Edits to an antibody Fv modelled against Treponema Mu-like prophage protein gp16

The target was Mu-like prophage protein gp16 from Treponema: MDKRSNRSRLISLIHAQKNSAGLDEETYRLIVSGATGKHSCSECSMKELKEIFSDLNSVLSKQGKECYSFYPRWENPSMCDAVTARAKKLLGKDWKKRLDLFAKSRFKKDSYTKCDNNELKSVMAFLSKIDRKERVAK

The starting Fv, numbered sequentially along each chain, was: VH: QVQLVQSGAEVKKPGSSVKVSCKASGGTLNKTVVSWVRQAPGQGLEWMGGILFLVGRPNYAQKFQGRVTITADESTSTAYMELSSLRSEDTAVYYCARLQVSKGYVMDIWGQGTMVTVSS VL: DIQMTQSPSTLSASVGDRVTITCRASRDVSKYLAWYQQKPGKAPKLLIYLASNLASGVPSRFSGSGSGTEFTLTISSLQPDDFATYYCQQYLGFLLSTFGGGTKVEIK

Computed backbone of the complex, before any changes:
């Protein structure tokens, strides 16, 4: 299982894009600086790294080469634990199957445990709707 | 011996647009940056924006954001700068310049300039 | 955008004088500072890049120094060809840049 942060994984993809595009260091620095105003990925935010990633895919596309995809992973285990605990109380024995179906249909993720923080907020909103309906039905 | 050749002088009315071209001769711009700099009569140099040809996405000075469009045509080694909603204070000489990567990314080759006059 | 403050705006000098022009950046630009000379009706000509490196063909009487936020251009012994306007330029972002307001060097 890849235990690297989303940031480290994105930087690795950026380096793979640079190598696939056959870029020398000077041209790579121009691309980084053009996207961000900075000289290396180590200085960049996640937003800035995503801009570099997008620009490097544009270069690969112009070369007729395969573009890269970045799929962020869950980085907040306390939110995932809260979702799990609430789902067990509300959804009974099929709680995981129901959460995984929601994550697959809404976010194309095989499990709710692969959702990011914004996606898990949507899962929590889903559970809140169910909780309200069960209260009204009594 | 790369030279940057710009399009000719223009006279424009307020509210209209101007598009200035900058073509490389004796070389290519494909792995370089072209910047646009203007100079009103008796005034200093003002950086407007630039474009890396390989990527094709421009960067603009905040002052010109929303009025300037910079584009690149890799096949003809030509950069374009279009300034819209022209006002009399846009009267200036407009230069293109190429970055030289081997000298720390500084502008080293300049076009001859294009005079744009905006008159009411 | 990074602001560049150049001083003085005008300087009167005689042939043979030592001339010093200063440029201050609103934040640290490291050594990414260039100096240009411009004569009327002409495009700017590069003099100094990376704060202190002489461009090809530039006389050794020109020198640059500084890093971070303060920079100087010095002409050790002014010549008749040196009466011109001088500009500093920060290029820390490579595709994002700012010029100083310029210094006109005039004959006294």

All structures and outcomes were predicted by computer, with nothing measured in a laboratory.

The first mutant changed heavy-chain leucine 54 to phenylalanine and leucine 99 to isoleucine. Leu54, in CDR-H2, had packed against target Val59, while Leu99, in CDR-H3, grazed target Leu30. The binder was predicted to bind far less readily. Phe54 additionally reached target Leu23 and Thr27, but light-chain hydrogen bonds to target Arg29 and Ser33 disappeared. The bulky ring may have shifted the whole Fv.

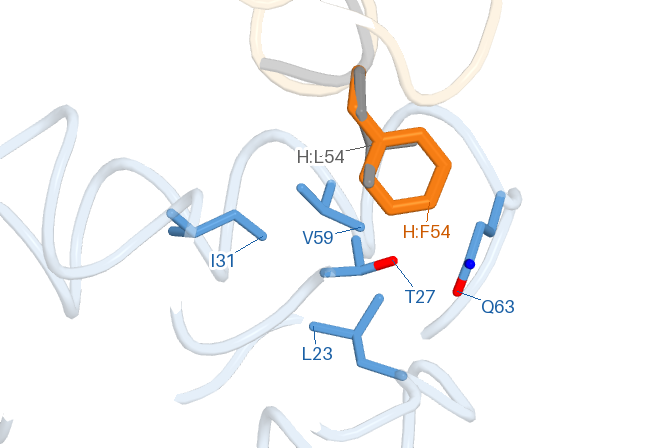
Heavy-chain leucine 54 to phenylalanine near target Leu23, Thr27 and Val59, with the old side chain gray, the new one orange and target residues blue. The close-ups each come from a single predicted structure, whose polar contacts are dashed; a bond that most other predictions lack is treated as absent in the text.

Again from the starting design, heavy-chain phenylalanine 53 and leucine 54 each went to isoleucine, and asparagine 59 to lysine. Phe53 had skimmed target Lys62, and Asn59 had hydrogen-bonded to the target Gly34 backbone. Predicted affinity slipped. Lys59 formed a salt bridge with target Glu51, but two heavy-chain valines left target Leu30. The new charge pair apparently did not repay the lost packing and backbone bonds.

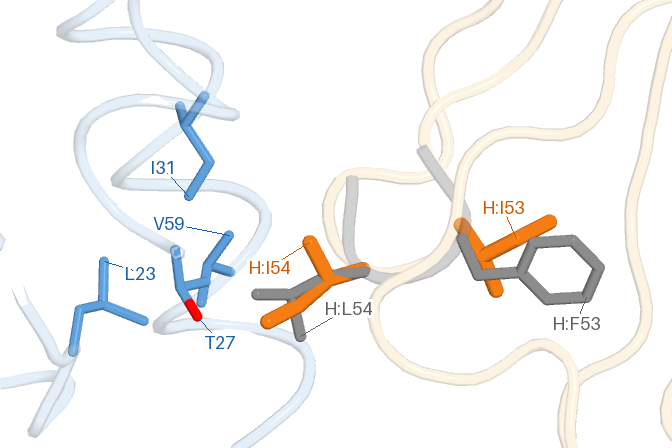
Heavy-chain leucine 54 and phenylalanine 53 to isoleucine, with target Thr27, Ile31 and Val59.

Next came heavy-chain lysine 31 to isoleucine and light-chain phenylalanine 94 to asparagine. Lys31 had only brushed target Leu30, whereas Phe94, in CDR-L3, covered target Leu30, Ser33 and His39. Modelled association was disfavored relative to the starting design. Asn94 lay against target Gly34 and Gly37, and neighboring light-chain hydrogen bonds to target Arg29 and His39 broke. A polar residue may have drawn the loop out of position.

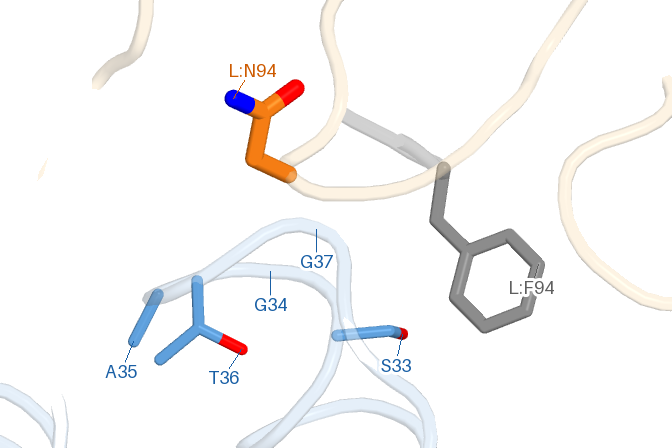
Light-chain phenylalanine 94 to asparagine by target Ser33, Gly34 and Gly37, with the old binder laid onto the new pose.

Heavy-chain leucine 54 to isoleucine was then paired with light-chain glycine 93 to serine, whose backbone had bonded to target Ser33. The pair appeared favorable to predicted binding, and this mutant became the current lead. Ile54 kept target Val59 and added Thr27 and Ile31, while Ser93 bonded to the target Ser33 backbone and met Gly37. Both modest changes plausibly improved the fit.

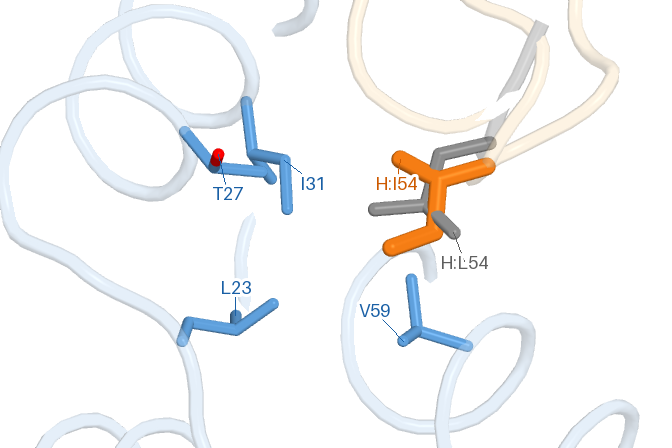
Heavy-chain leucine 54 to isoleucine among target Thr27, Ile31 and Val59.

In the current lead, heavy-chain leucine 52 went to isoleucine and arginine 57 to phenylalanine. Leu52 had rested on target Leu30 and Ile31, and Arg57 had bonded to the target Gly34 backbone and formed a salt bridge with Asp55. The calculation suggested much poorer binding. No reliable pose emerged, so new contacts could not be read, but phenylalanine could have supplied neither of arginine's polar interactions.

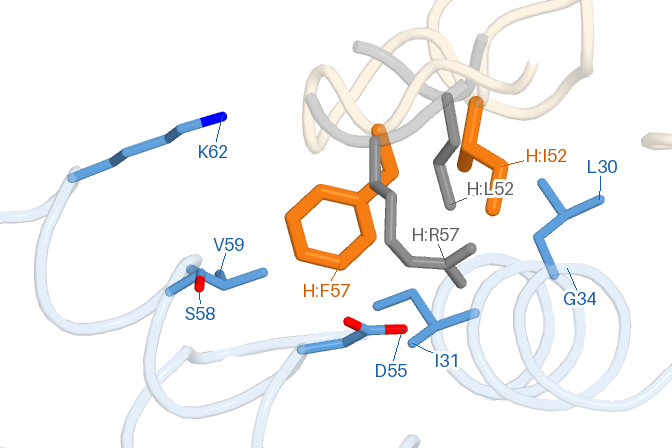
Heavy-chain arginine 57 to phenylalanine and leucine 52 to isoleucine, with target Leu30, Ile31, Gly34 and Asp55.

Another mutant carried heavy-chain glycine 56 to arginine and tyrosine 105 to phenylalanine. Gly56 had lain near target Lys62, and Tyr105 against target Arg29 and Leu30. The modelled grip was greatly loosened. Phe105 kept that packing, but Arg56 put a positive charge beside target Lys62 and nearby hydrogen bonds vanished, making repulsion a likely cause.

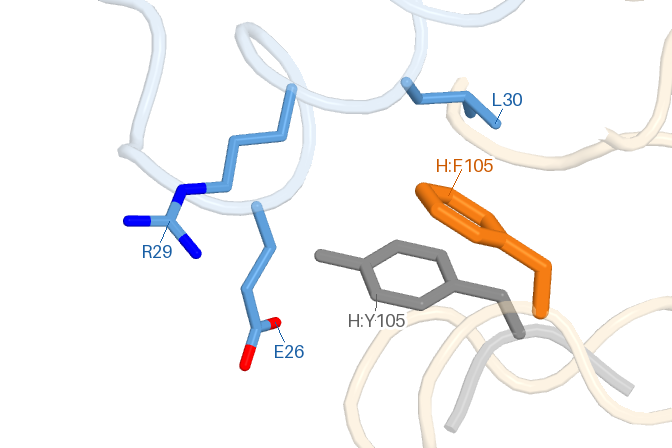
Heavy-chain tyrosine 105 to phenylalanine beside target Glu26, Arg29 and Leu30.

Heavy-chain leucine 52 to tyrosine was combined with light-chain serine 93 to histidine and leucine 95 to tyrosine. The old residues had touched target Leu30 and Ile31, Ser33 and Gly37, and Gly34, respectively. The binder was expected to bind far less readily than the current lead. Tyr52 kept its packing, but His93 lost the hydrogen bond and Tyr95 made no stable contact. Three rings probably crowded this closely approached helix.

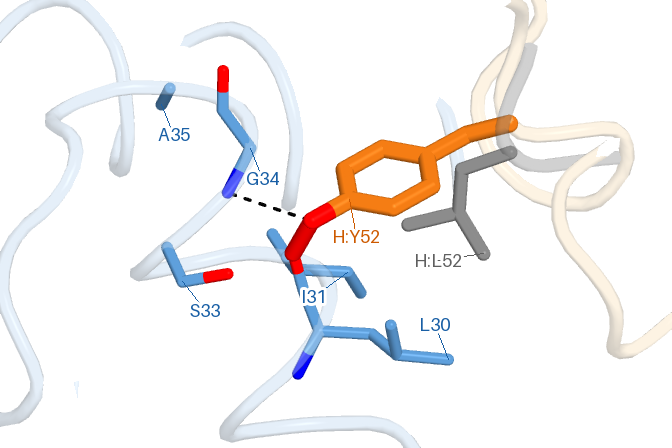
Heavy-chain leucine 52 to tyrosine near target Leu30, Ile31 and Gly34.

The next edits were heavy-chain leucine 52 to glutamine and glycine 56 to arginine, with light-chain phenylalanine 94 to histidine. Leu52 and Phe94 had both packed on target Leu30, and Gly56 had bordered target Lys62. Computed affinity fell steeply. Gln52 and His94 made new hydrogen bonds, but His94 left target Arg29, Leu30 and His39, and Arg56 again approached target Lys62. Added polar bonds seemingly could not offset lost packing and repulsion.

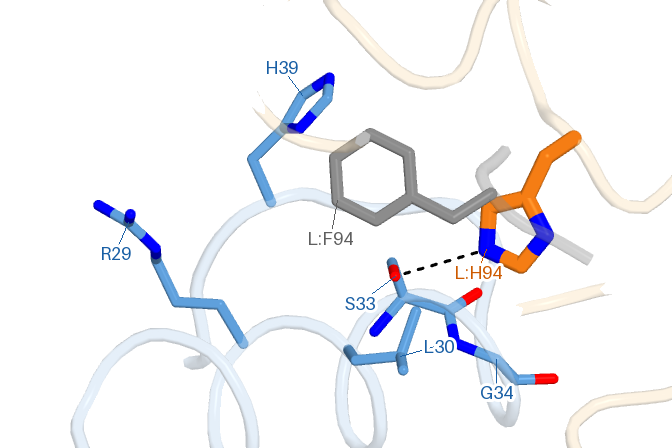
Light-chain phenylalanine 94 to histidine with target Arg29, Leu30, Ser33 and His39.

Heavy-chain leucine 52 to isoleucine returned with light-chain phenylalanine 94 to alanine, at the same two positions on target Leu30. Predicted association was favored over the current lead, and both edits were carried forward. Ile52 held target Leu30, Ala94 kept the backbone bond to target Ser33, and heavy-chain Lys31 gained a salt bridge with target Asp24. Removing the ring may have let the Fv settle differently. Ile52 being acceptable here also pointed to Phe57 as the earlier liability.

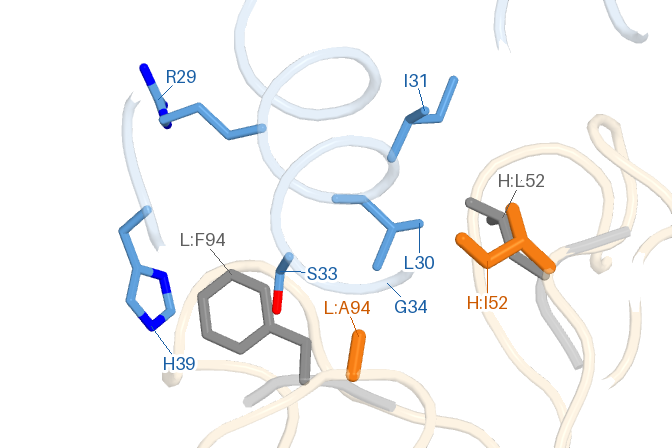
Light-chain phenylalanine 94 to alanine and heavy-chain leucine 52 to isoleucine, with target Leu30, Ile31 and Ser33.

Heavy-chain valine 55 to asparagine accompanied light-chain serine 93 to valine. Val55 had packed against target Ile31 and Asp55, and Ser93 had bonded to the target Ser33 backbone. In the model, the pair seemed highly unfavorable to binding. Asn55 made only glancing contacts, and Val93 touched target Gly37 without the hydrogen bond. Each site had probably received the wrong polarity.

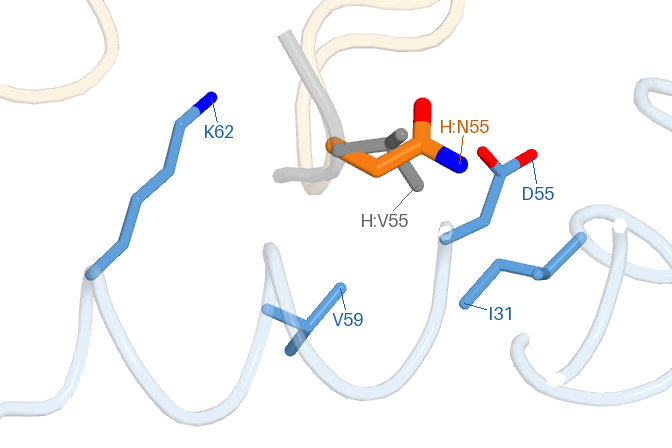
Heavy-chain valine 55 to asparagine near target Ile31, Asp55 and Val59.

In CDR-H3, heavy-chain leucine 99 went to glycine, valine 101 to proline and tyrosine 105 to glycine. Leu99 had lacked a lasting contact, Val101 had touched target Glu26 and Leu30, and Tyr105 had engaged target Arg29, Leu30 and Ser33. The prediction indicated better binding, and this mutant became the current lead. Pro101 added target Thr27, heavy-chain Ile52 regained target Ile31, and light-chain Ala94 reached target Leu30. A slimmer loop, stiffened locally by proline, may have sat closer, although no edit was isolated.

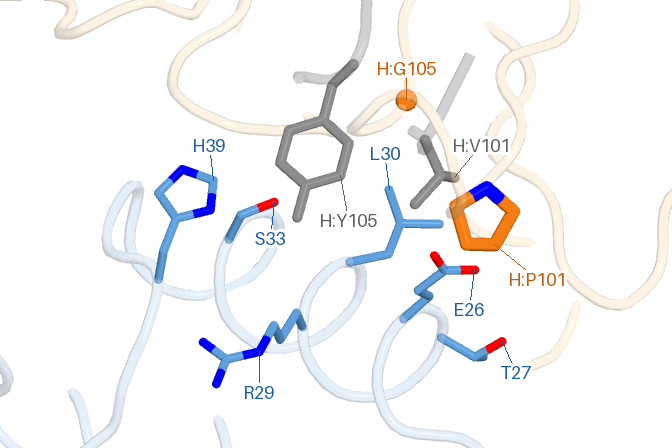
Heavy-chain valine 101 to proline and tyrosine 105 to glycine, with target Glu26, Thr27, Arg29 and Leu30.

The current lead was altered by heavy-chain lysine 31 to histidine and isoleucine 52 to aspartate. Lys31 had leaned on target Thr27, and Ile52 on target Leu30 and Ile31. Its predicted grip was sharply loosened. His31 lost contact and Asp52 scarcely reached target Leu30, presumably because a carboxylate was ill suited to this hydrophobic patch.

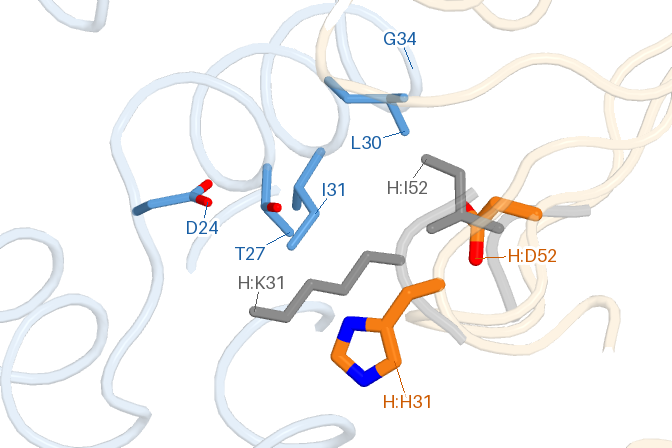
Heavy-chain isoleucine 52 to aspartate and lysine 31 to histidine, with target Thr27, Leu30 and Ile31.

Heavy-chain glycine 105 to serine was tried with light-chain tyrosine 32 to arginine and alanine 94 to glycine. Gly105 had grazed target Leu30, Tyr32 had packed and hydrogen-bonded with target His39, and Ala94 had contacted target Leu30 and Ser33. The binder was computed to bind far less readily. All three new residues made only faint contact, and light-chain Leu92 and Ser93 lost their hydrogen bonds. Gly94 may have left CDR-L3 too flexible, while Arg32 replaced the ring poorly.

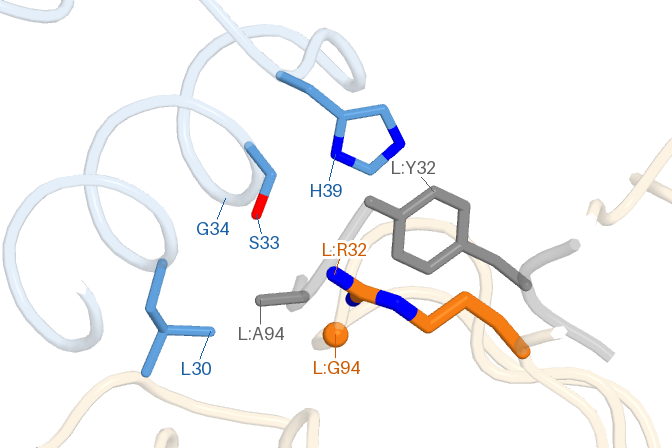
Light-chain alanine 94 to glycine and tyrosine 32 to arginine, with target Leu30, Ser33 and His39.

Heavy-chain phenylalanine 53, whose backbone had bonded to target Lys62, went to glutamine, as did light-chain alanine 94, which had sat on target Leu30. Modelled affinity declined. Gln53 lost that bond, and although Gln94 touched more of the helix, light-chain Tyr32 and Ser93 lost hydrogen bonds and Leu95 left target Gly34. The longer polar side chain may have displaced its neighbors.

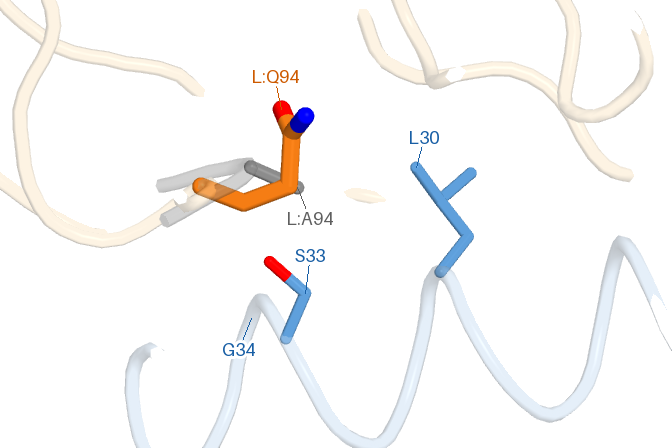
Light-chain alanine 94 to glutamine against target Leu30, Ser33 and Gly34.

Heavy-chain phenylalanine 53 to valine was paired with light-chain leucine 92 to glutamate. Their backbones had bonded to target Lys62 and His39, respectively. Predicted association was on par with the current lead, which was retained. Both bonds survived, as suited contacts made through the main chain.

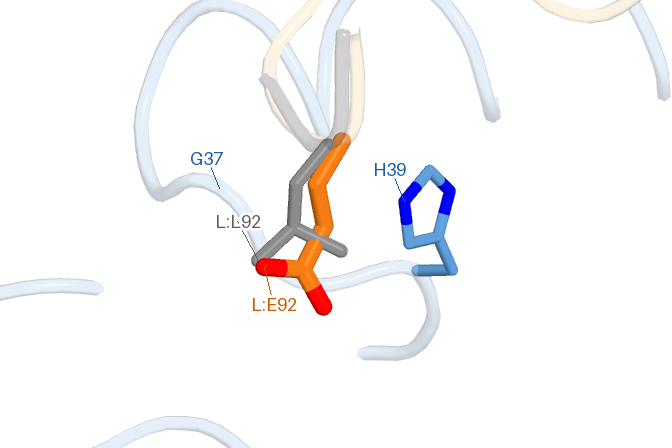
Light-chain leucine 92 to glutamate near target Gly37 and His39.

A further mutant had heavy-chain threonine 32 to arginine and valine 55 to alanine, with light-chain leucine 92 to valine. Thr32 had skirted target Leu30, Val55 had packed on target Ile31 and Asp55, and Leu92 had bonded to target His39. The combination appeared unfavorable to computed binding. Arg32 and Val92 behaved like their predecessors, but Ala55 seemed too short to pack, and heavy-chain Pro101 left target Thr27.

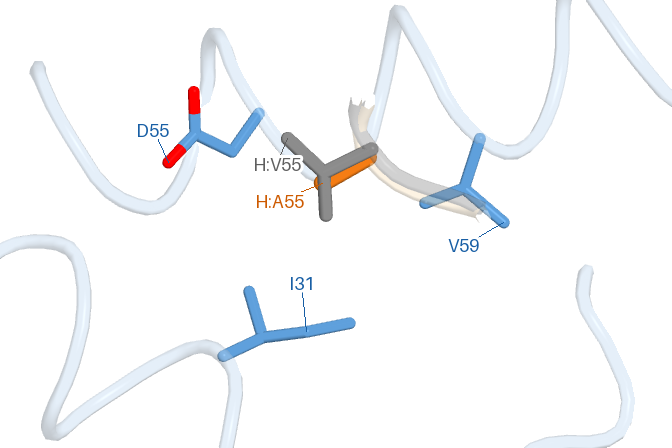
Heavy-chain valine 55 to alanine near target Ile31, Asp55 and Val59.

Heavy-chain phenylalanine 53 to methionine came with light-chain tyrosine 32 to leucine, at the contacts with target Lys62 and His39. The model suggested essentially unchanged binding, and the current lead stood. Met53 kept the backbone bond, and Leu32 packed on target His39 without hydrogen-bonding, implying that packing mattered more there.

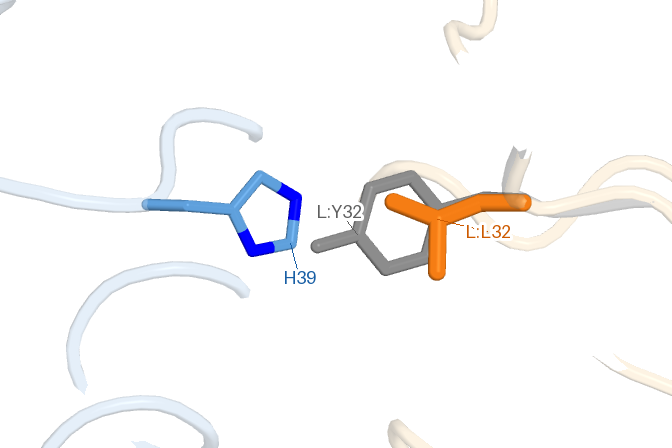
Light-chain tyrosine 32 to leucine beside target His39.

The best design carried heavy-chain Ile52, Ile54, Gly99, Pro101 and Gly105 with light-chain Ser93 and Ala94. It had a confidently modelled interface and was predicted to bind far better than the starting Fv: VH: QVQLVQSGAEVKKPGSSVKVSCKASGGTLNKTVVSWVRQAPGQGLEWMGGIIFIVGRPNYAQKFQGRVTITADESTSTAYMELSSLRSEDTAVYYCARGQPSKGGVMDIWGQGTMVTVSS VL: DIQMTQSPSTLSASVGDRVTITCRASRDVSKYLAWYQQKPGKAPKLLIYLASNLASGVPSRFSGSGSGTEFTLTISSLQPDDFATYYCQQYLSALLSTFGGGTKVEIK

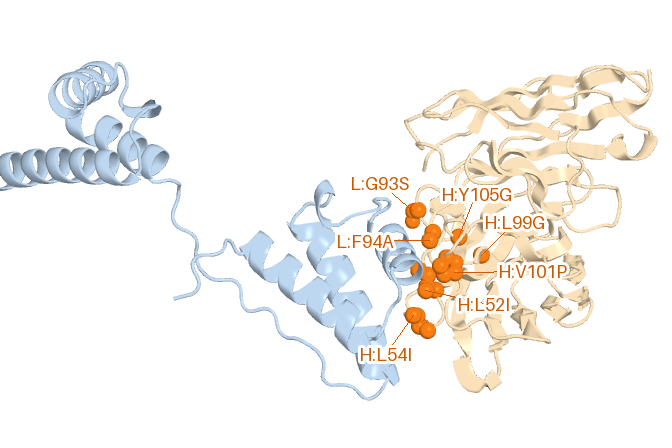
The final complex, with the target pale blue, the binder pale orange and side chains differing from the start as orange spheres.

The predictions favored compact hydrophobic residues against the target's helices: heavy-chain Val33, Ile52 and Pro101 around target Leu30, Ile54 on target Val59, and Val55 on target Ile31. They also favored heavy-chain Arg57 paired with target Asp55, and a slim CDR-H3. On the light chain they preferred Ser93 bonding to the target Ser33 backbone, Ala94 on target Leu30, Leu95 on target Gly34, and tyrosine or leucine at 32 against target His39. Heavy-chain 53 and light-chain 92 bonded through their backbones and tolerated some variation.

Although edits were always tested in combination, the predictions argued against positive charge at heavy-chain 56 near target Lys62, polar residues at heavy-chain 52 or 55, added aromatic bulk against the helices, and either glycine or polar side chains at light-chain 94.